The target was a DUF3768 domain-containing protein from Caulobacteraceae.

Target sequence: MSPSITTRYRISDLNDAFRKVGPVSGQWMLTRGVADQGAVFVALATRAVQSYDRFRPEDDPYGEHDFGSFHLAGQKLFWKIDYYDSSLSYGSENPADPNVTRRVITIMLASEY

Starting minibinder sequence: MKDKFLDRYQFYIEEDDKVYLYEVEVYEDENGNLVAYMGSPIEEEPDKYLEIANRVRRKDFIN

Co-folded model of the target and the binder:
């Protein structure tokens, strides 16, 4: 068991690692608008999210790498990471601590907002 | 001759005021094109994810 004072994480590093793993064990949600586009569209959107690296101040002002936008097949999409506690009932007490945080990514169409 | 397996994804999707777990299998055909199949839903603790889906739908209004 590691000493409690030896590890500090940047939220962006945790978010990038989580995002790049992909939806292999859950914790990814699709809106109905995205799911309705079909399985190939979903797969392509997932890969675009996994490879996303265009973080800019106007849509990432805190540098957390928790939000992005991209285009796919003529449509604009958003993705966002939210930080929950282990029960998925409340927000995380400390998003920089992976032991108390469960991350959920959602992919959505911009037209839904 | 046969498609090359690439990935197996799992997603939660809101449907009719419930949330279901879906599995998507991704392949590459002989021409390098992406092929994907979405199976039947697998239901699993859907109520926990319904709150998350509702929050997503309401949008984040914090600036």
């Amino acid at each position: 068991m590691s000493p409690s004072i030896t590890t500090r994480y940047r939220i962006s590093d945790l978010n990038d690692a989580f995002r790049k793993v992909g939806p292999v064990s859950g914790q990814w949600m699709l809106t109905r608008g995205v799911a309705d586009q079909g399985a190939v569209f979903v797969a392509l959107a997932t890969r675009a999210v996994q490879s996303y690296d265009r973080f800019r101040p106007e849509d990432d002002p805190y540098g957390e790498h928790d939000f992005g936008s991209f285009h796919l097949a003529g449509q604009k999409l958003f993705w966002k990471i939210d930080y929950y506690d282990s029960s998925l009932s409340y927000g995380s007490e400390n998003p920089a601590d992976p032991n108390v945080t469960r991350r959920v990514i959602t992919i959505m169409l911009a037209s839904e907002y | 001759m046969k498609d090359k397996f690439l990935d197996r994804y799992q997603f939660y999707i809101e449907e009719d005021d419930k949330v279901y777990l879906y599995e998507v299998e991704v392949y590459e055909d002989e021409n390098g094109n992406l092929v994907a199949y979405m199976g039947s839903p697998i239901e699993e603790e859907p109520d926990k994810y319904l709150e998350i889906a509702n929050r997503v739908r309401r949008k984040d209004f914090i600036n």

Every structure and outcome described here was predicted by computation, and none was measured in the laboratory.

The first mutant, A53L with V56T, was favored by the calculation over the starting design. In the binder's helix, Ala53 had only grazed target Met29, whereas leucine packed against it. Binder Thr56 gave up the valine's contacts with target Met108 and Tyr113, but stayed against Thr106 and hydrogen-bonded to Asp82. Fuller cover of a methionine and a hydroxyl beside a carboxylate were both plausible benefits. The backbone of binder Glu14 also gained hydrogen bonds to target Leu30 and Arg32. This mutant became the running best.

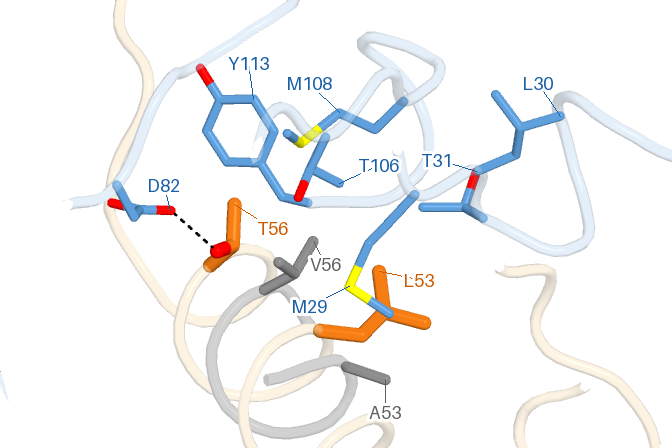
V56T and A53L near target Met29, Asp82 and Thr106, with old side chains gray, new ones orange and target residues blue. Dashes in these pictures mark polar contacts in a single prediction; the text goes by what most predictions agree on, which may be fewer bonds.

I13K with E15V was expected to hurt greatly. On the binder's first strand, Ile13 had packed against target Leu30 and Ala35, and lysine kept only Ala35. Valine could not replace the salt bridge from binder Glu15 to target Arg32. The pair probably failed by putting a charge on a hydrophobic patch while removing one from beside an arginine.

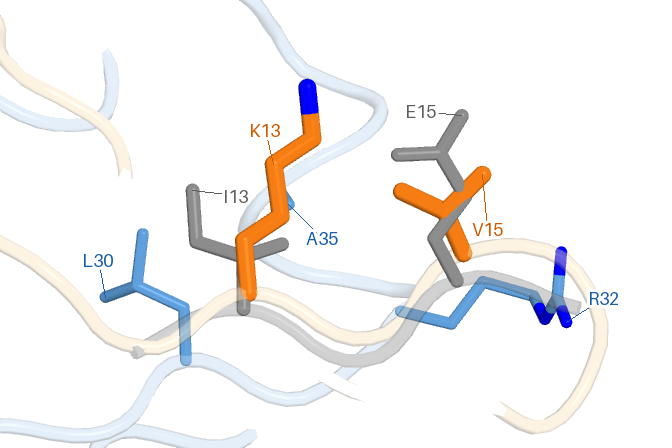
I13K and E15V with target Leu30, Arg32 and Ala35.

The combination of E14S, K59V and F61L was far inferior by the score. Binder Ser14 lost the hydrogen bonds that glutamate had made with target Leu30 and Arg32, suggesting a loosened strand. In the binder's tail, Val59 had no lasting contact, and Leu61 kept target Phe67 while exchanging Lys80 for Tyr113.

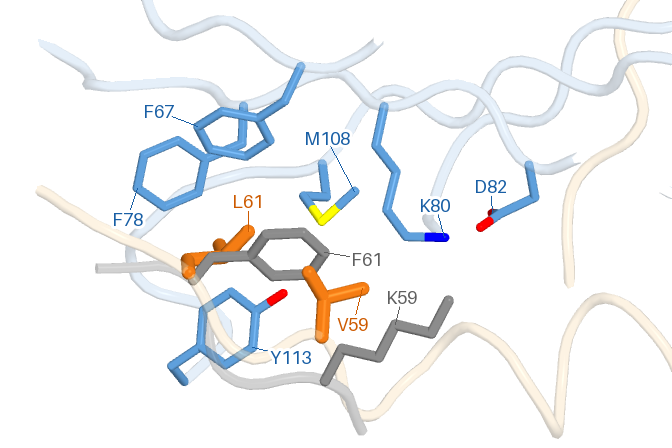
F61L and K59V near target Phe67, Lys80, Asp82 and Tyr113.

A mutant carrying Y9K, Y49W and F61L was expected to be a much weaker binder. The ring of binder Tyr9 had lain against target Pro23, Ala43 and Thr46, and the slimmer lysine lost Ala43. Binder Leu61 made no stable contact. Trp49 in the binder's helix reached target Gln27, Met29 and Val104 as well as Leu88, but this extra packing evidently did not offset the losses.

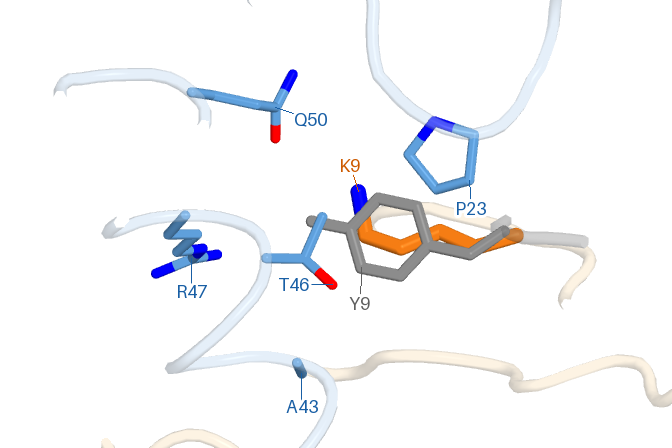
Y9K with target Pro23, Ala43, Thr46 and Arg47.

The calculation disfavored E14D with R55M. Binder Asp14 preserved the backbone pairing with target Leu30 but lost all contact with Arg32, perhaps because it was shorter than glutamate. In the helix, binder Met55 packed against target Tyr84, which arginine had only brushed, yet the mutant as a whole still fell behind.

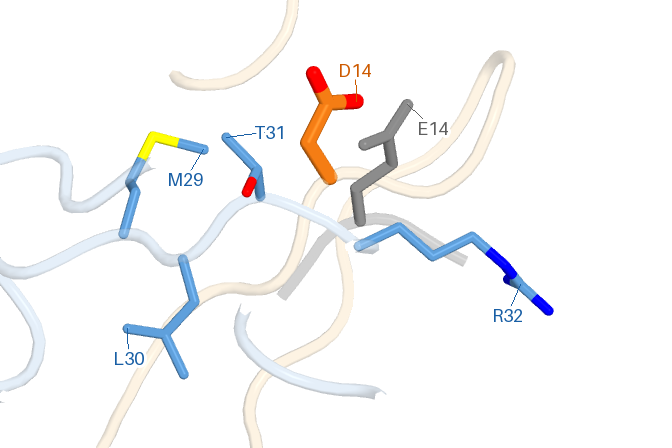
E14D beside target Leu30, Thr31 and Arg32.

Together, I13L, V24A and N63R were strongly disfavored by the calculation. Leucine at binder position 13 kept target Ala35 but lost Leu30, and binder Glu14 and Glu15 lost their backbone hydrogen bond and salt bridge to target Arg32. Side-chain shape may therefore have mattered as well as hydrophobicity. Binder Ala24 lost a marginal contact with target Ala39, while the terminal Arg63 gained a salt bridge to target Asp66.

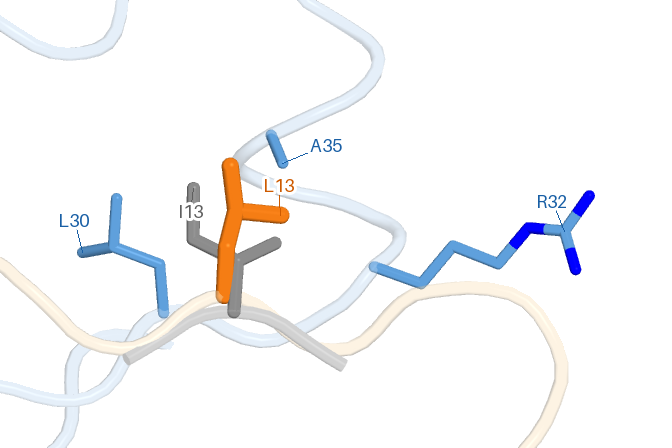
I13L with target Leu30, Arg32 and Ala35.

R8Y with E15L was expected to hurt considerably. Binder position 8 only skimmed target Pro23 and Val24 with either side chain. The likelier cause was binder Leu15, which abandoned the salt bridge to target Arg32. Neighboring binder Asp16 formed one instead, but the Glu14 backbone hydrogen bond to that arginine disappeared.

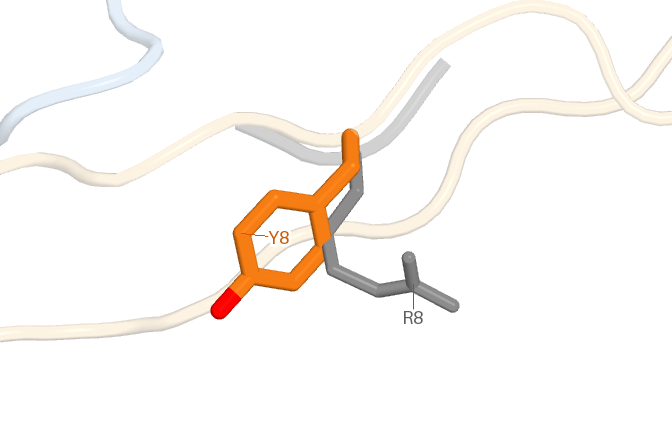
R8Y, with no target residue close enough to be drawn.

The mutant with Y49D and I62Y was inferior by the score. Binder Asp49 still touched target Leu88, although a carboxylate is a poorer partner for leucine than an aromatic ring. Binder Tyr62 lost the isoleucine's light contact with target Tyr113. Farther away, binder Glu14 again lost its hydrogen bonds to target Arg32.

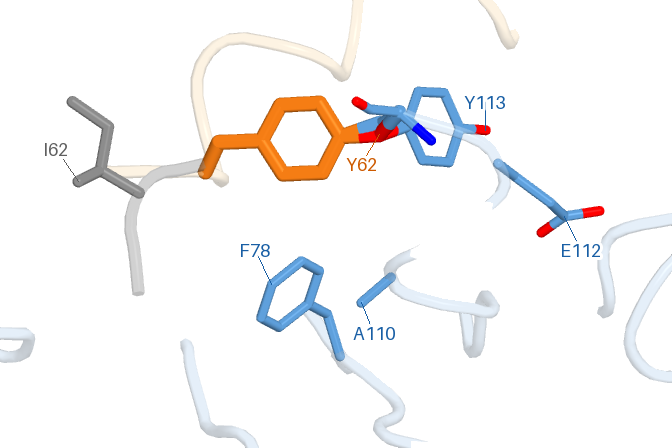
I62Y near target Phe78, Glu112 and Tyr113.

E45A, R57L and I62P together were expected to give a stronger binder. At the end of the binder's helix, Arg57 had scarcely reached target Thr31 and Tyr113, whereas leucine packed against Thr31, Met108 and Glu112. A compact nonpolar side chain seemed to suit this surface. Binder Ala45 and Pro62 made no lasting target contact, so Leu57 was the most evident explanation, though it was never tested alone. All three mutations entered the running best.

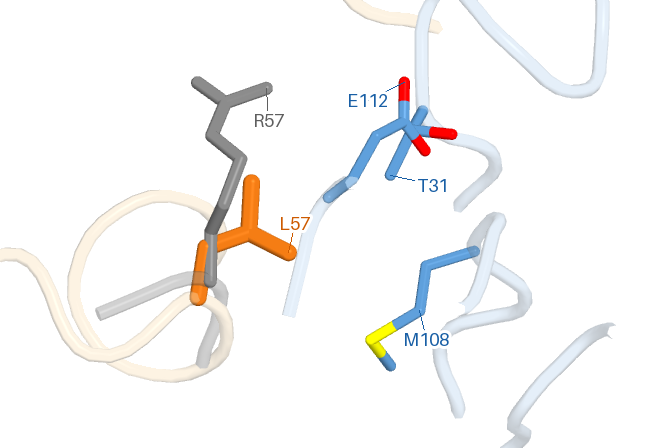
R57L with target Thr31, Met108 and Glu112.

Q10R with Y12F left the score essentially unchanged. Binder position 10 still paired with target Pro23, and position 12 with Trp28 and Leu30, through backbone hydrogen bonds that need no particular side chain. Binder Phe12 lost target Gly26 but stayed against Met29. The running best was retained.

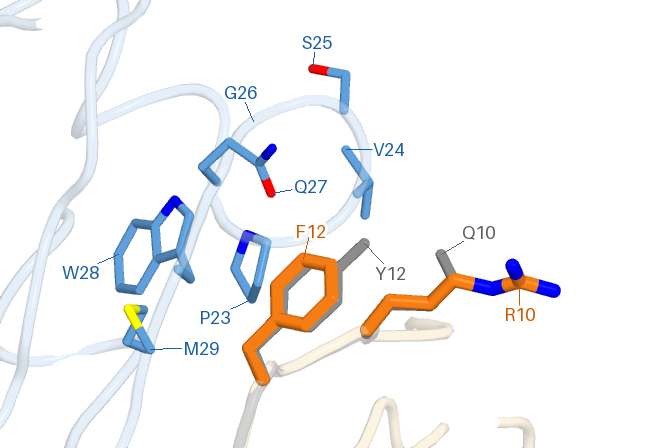
Y12F and Q10R along target Pro23, Gly26, Trp28 and Met29.

Y12F with D47E was neither favored nor disfavored. Binder Phe12 again kept the strand pairing and its packing on target Met29, suggesting that the tyrosine hydroxyl was dispensable. Binder position 47, in the helix, stayed clear of the target with either acid.

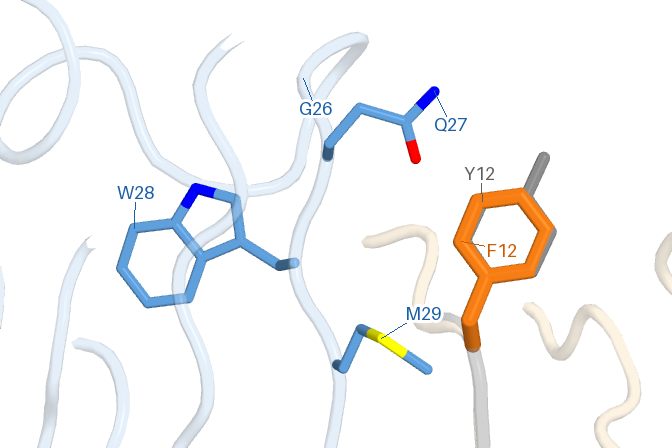
Y12F beside target Gly26, Trp28 and Met29.

A weaker binder was expected from I13Y with R58G. Binder Tyr13 kept both target Leu30 and Ala35, but its bulk may have disturbed the strand, since binder Glu14 and Glu15 lost their bonds to target Arg32. Glycine at binder position 58 removed the arginine's hydrogen bond and packing with target Tyr113.

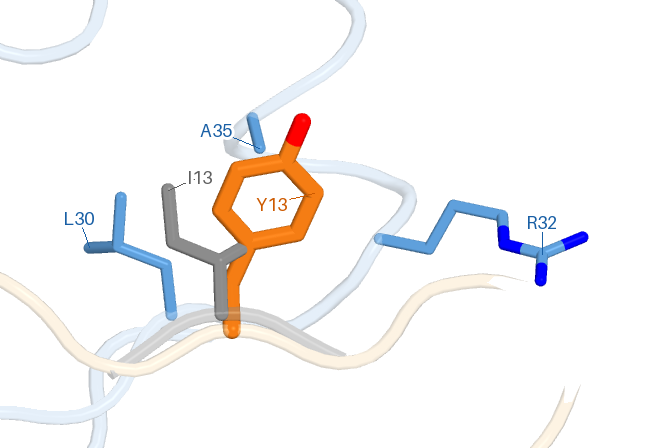
I13Y with target Leu30, Arg32 and Ala35.

L34V with R58Y was expected neither to help nor to hurt. On the binder's third strand, Val34 kept target Leu44 but no longer reached Arg47. Binder Tyr58 lost the link to target Tyr113 without evident cost, which pointed to I13Y as the larger problem in the preceding mutant, unless the flexibility of glycine had been responsible.

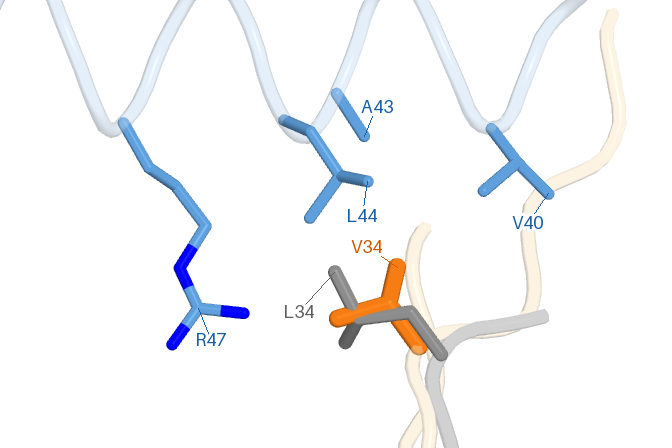
L34V with target Val40, Ala43, Leu44 and Arg47.

The mutant combining Q10R, Y12F and N63R was level with the running best by the score. The binder's backbone pairing with target Pro23, Trp28 and Leu30 survived, and binder Arg63, like the asparagine before it, found no steady partner.

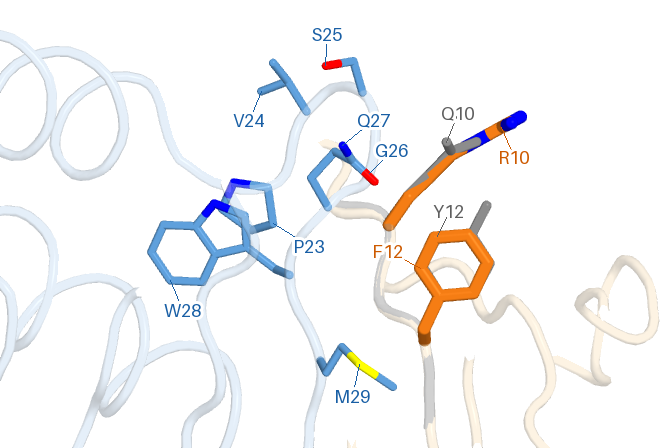
Y12F and Q10R near target Pro23, Trp28 and Met29.

The calculation heavily disfavored Q10I with Y22F and L34F. Unlike arginine, isoleucine at binder position 10 lost the backbone hydrogen bond to target Pro23. Binder Phe22 lost a faint contact with target Arg32, and binder Phe34 touched target Arg47 but left Leu44. The Glu14 backbone bond from the binder to Arg32 also vanished, so the strand may have loosened at both ends.

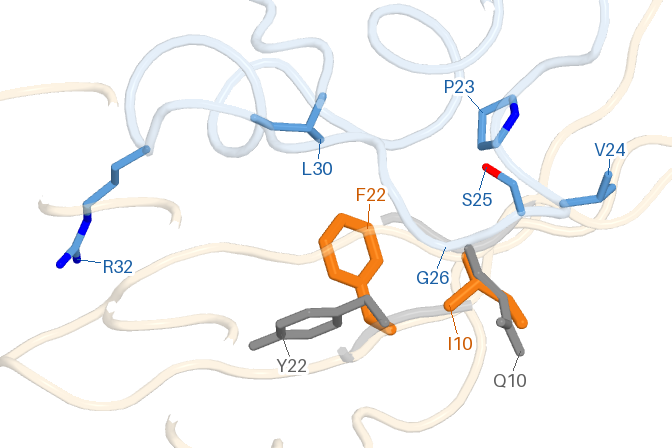
Q10I and Y22F near target Pro23, Gly26 and Arg32.

Y12F with L34I made little difference to the score. Binder Phe12 behaved as before, and binder Ile34, like valine, kept target Leu44 while releasing Arg47. Leu44 thus appeared to be the more important of those partners.

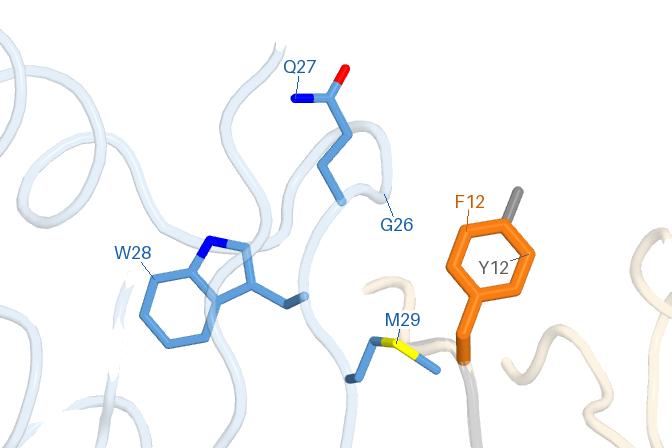
Y12F with target Gly26, Gln27, Trp28 and Met29.

The best design overall was the ninth mutant, which carried E45A, A53L, V56T, R57L and I62P. It was expected to be a stronger binder than the starting design, and its interface was predicted with confidence.

Final sequence: MKDKFLDRYQFYIEEDDKVYLYEVEVYEDENGNLVAYMGSPIEEAPDKYLEILNRTLRKDFPN

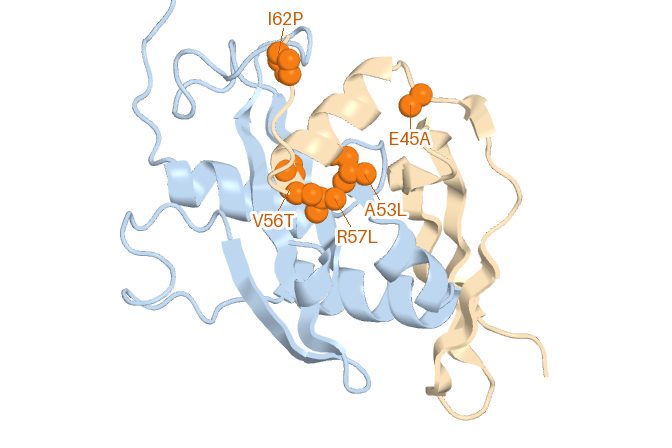
The whole final complex, with the target pale blue, the binder pale orange and side chains that differ from the start as orange spheres.

Against this target, the predictions favored a binder strand paired through its backbone with target Pro23, Trp28 and Leu30. That strand carried aromatic rings at positions 9, 11 (never varied) and 12, isoleucine at 13 against target Leu30 and Ala35, and glutamates at 14 and 15 engaging target Arg32. Binder position 34 suited an aliphatic side chain against target Leu44. In the binder's helix, the favored arrangement put Tyr49, Ile52 and Leu53 over target Met29, the Thr56 hydroxyl at target Asp82, and Leu57 against target Met108.

The predictions argued against replacing binder Ile13, Glu14 or Glu15, and against lysine at position 9, isoleucine at 10, phenylalanine at 34, aspartate at 49 or leucine at 61. Because every mutation was tested alongside others, these individual preferences remained inferences. Extra contacts elsewhere did not rescue mutants that had lost part of the first strand's predicted hold on the target.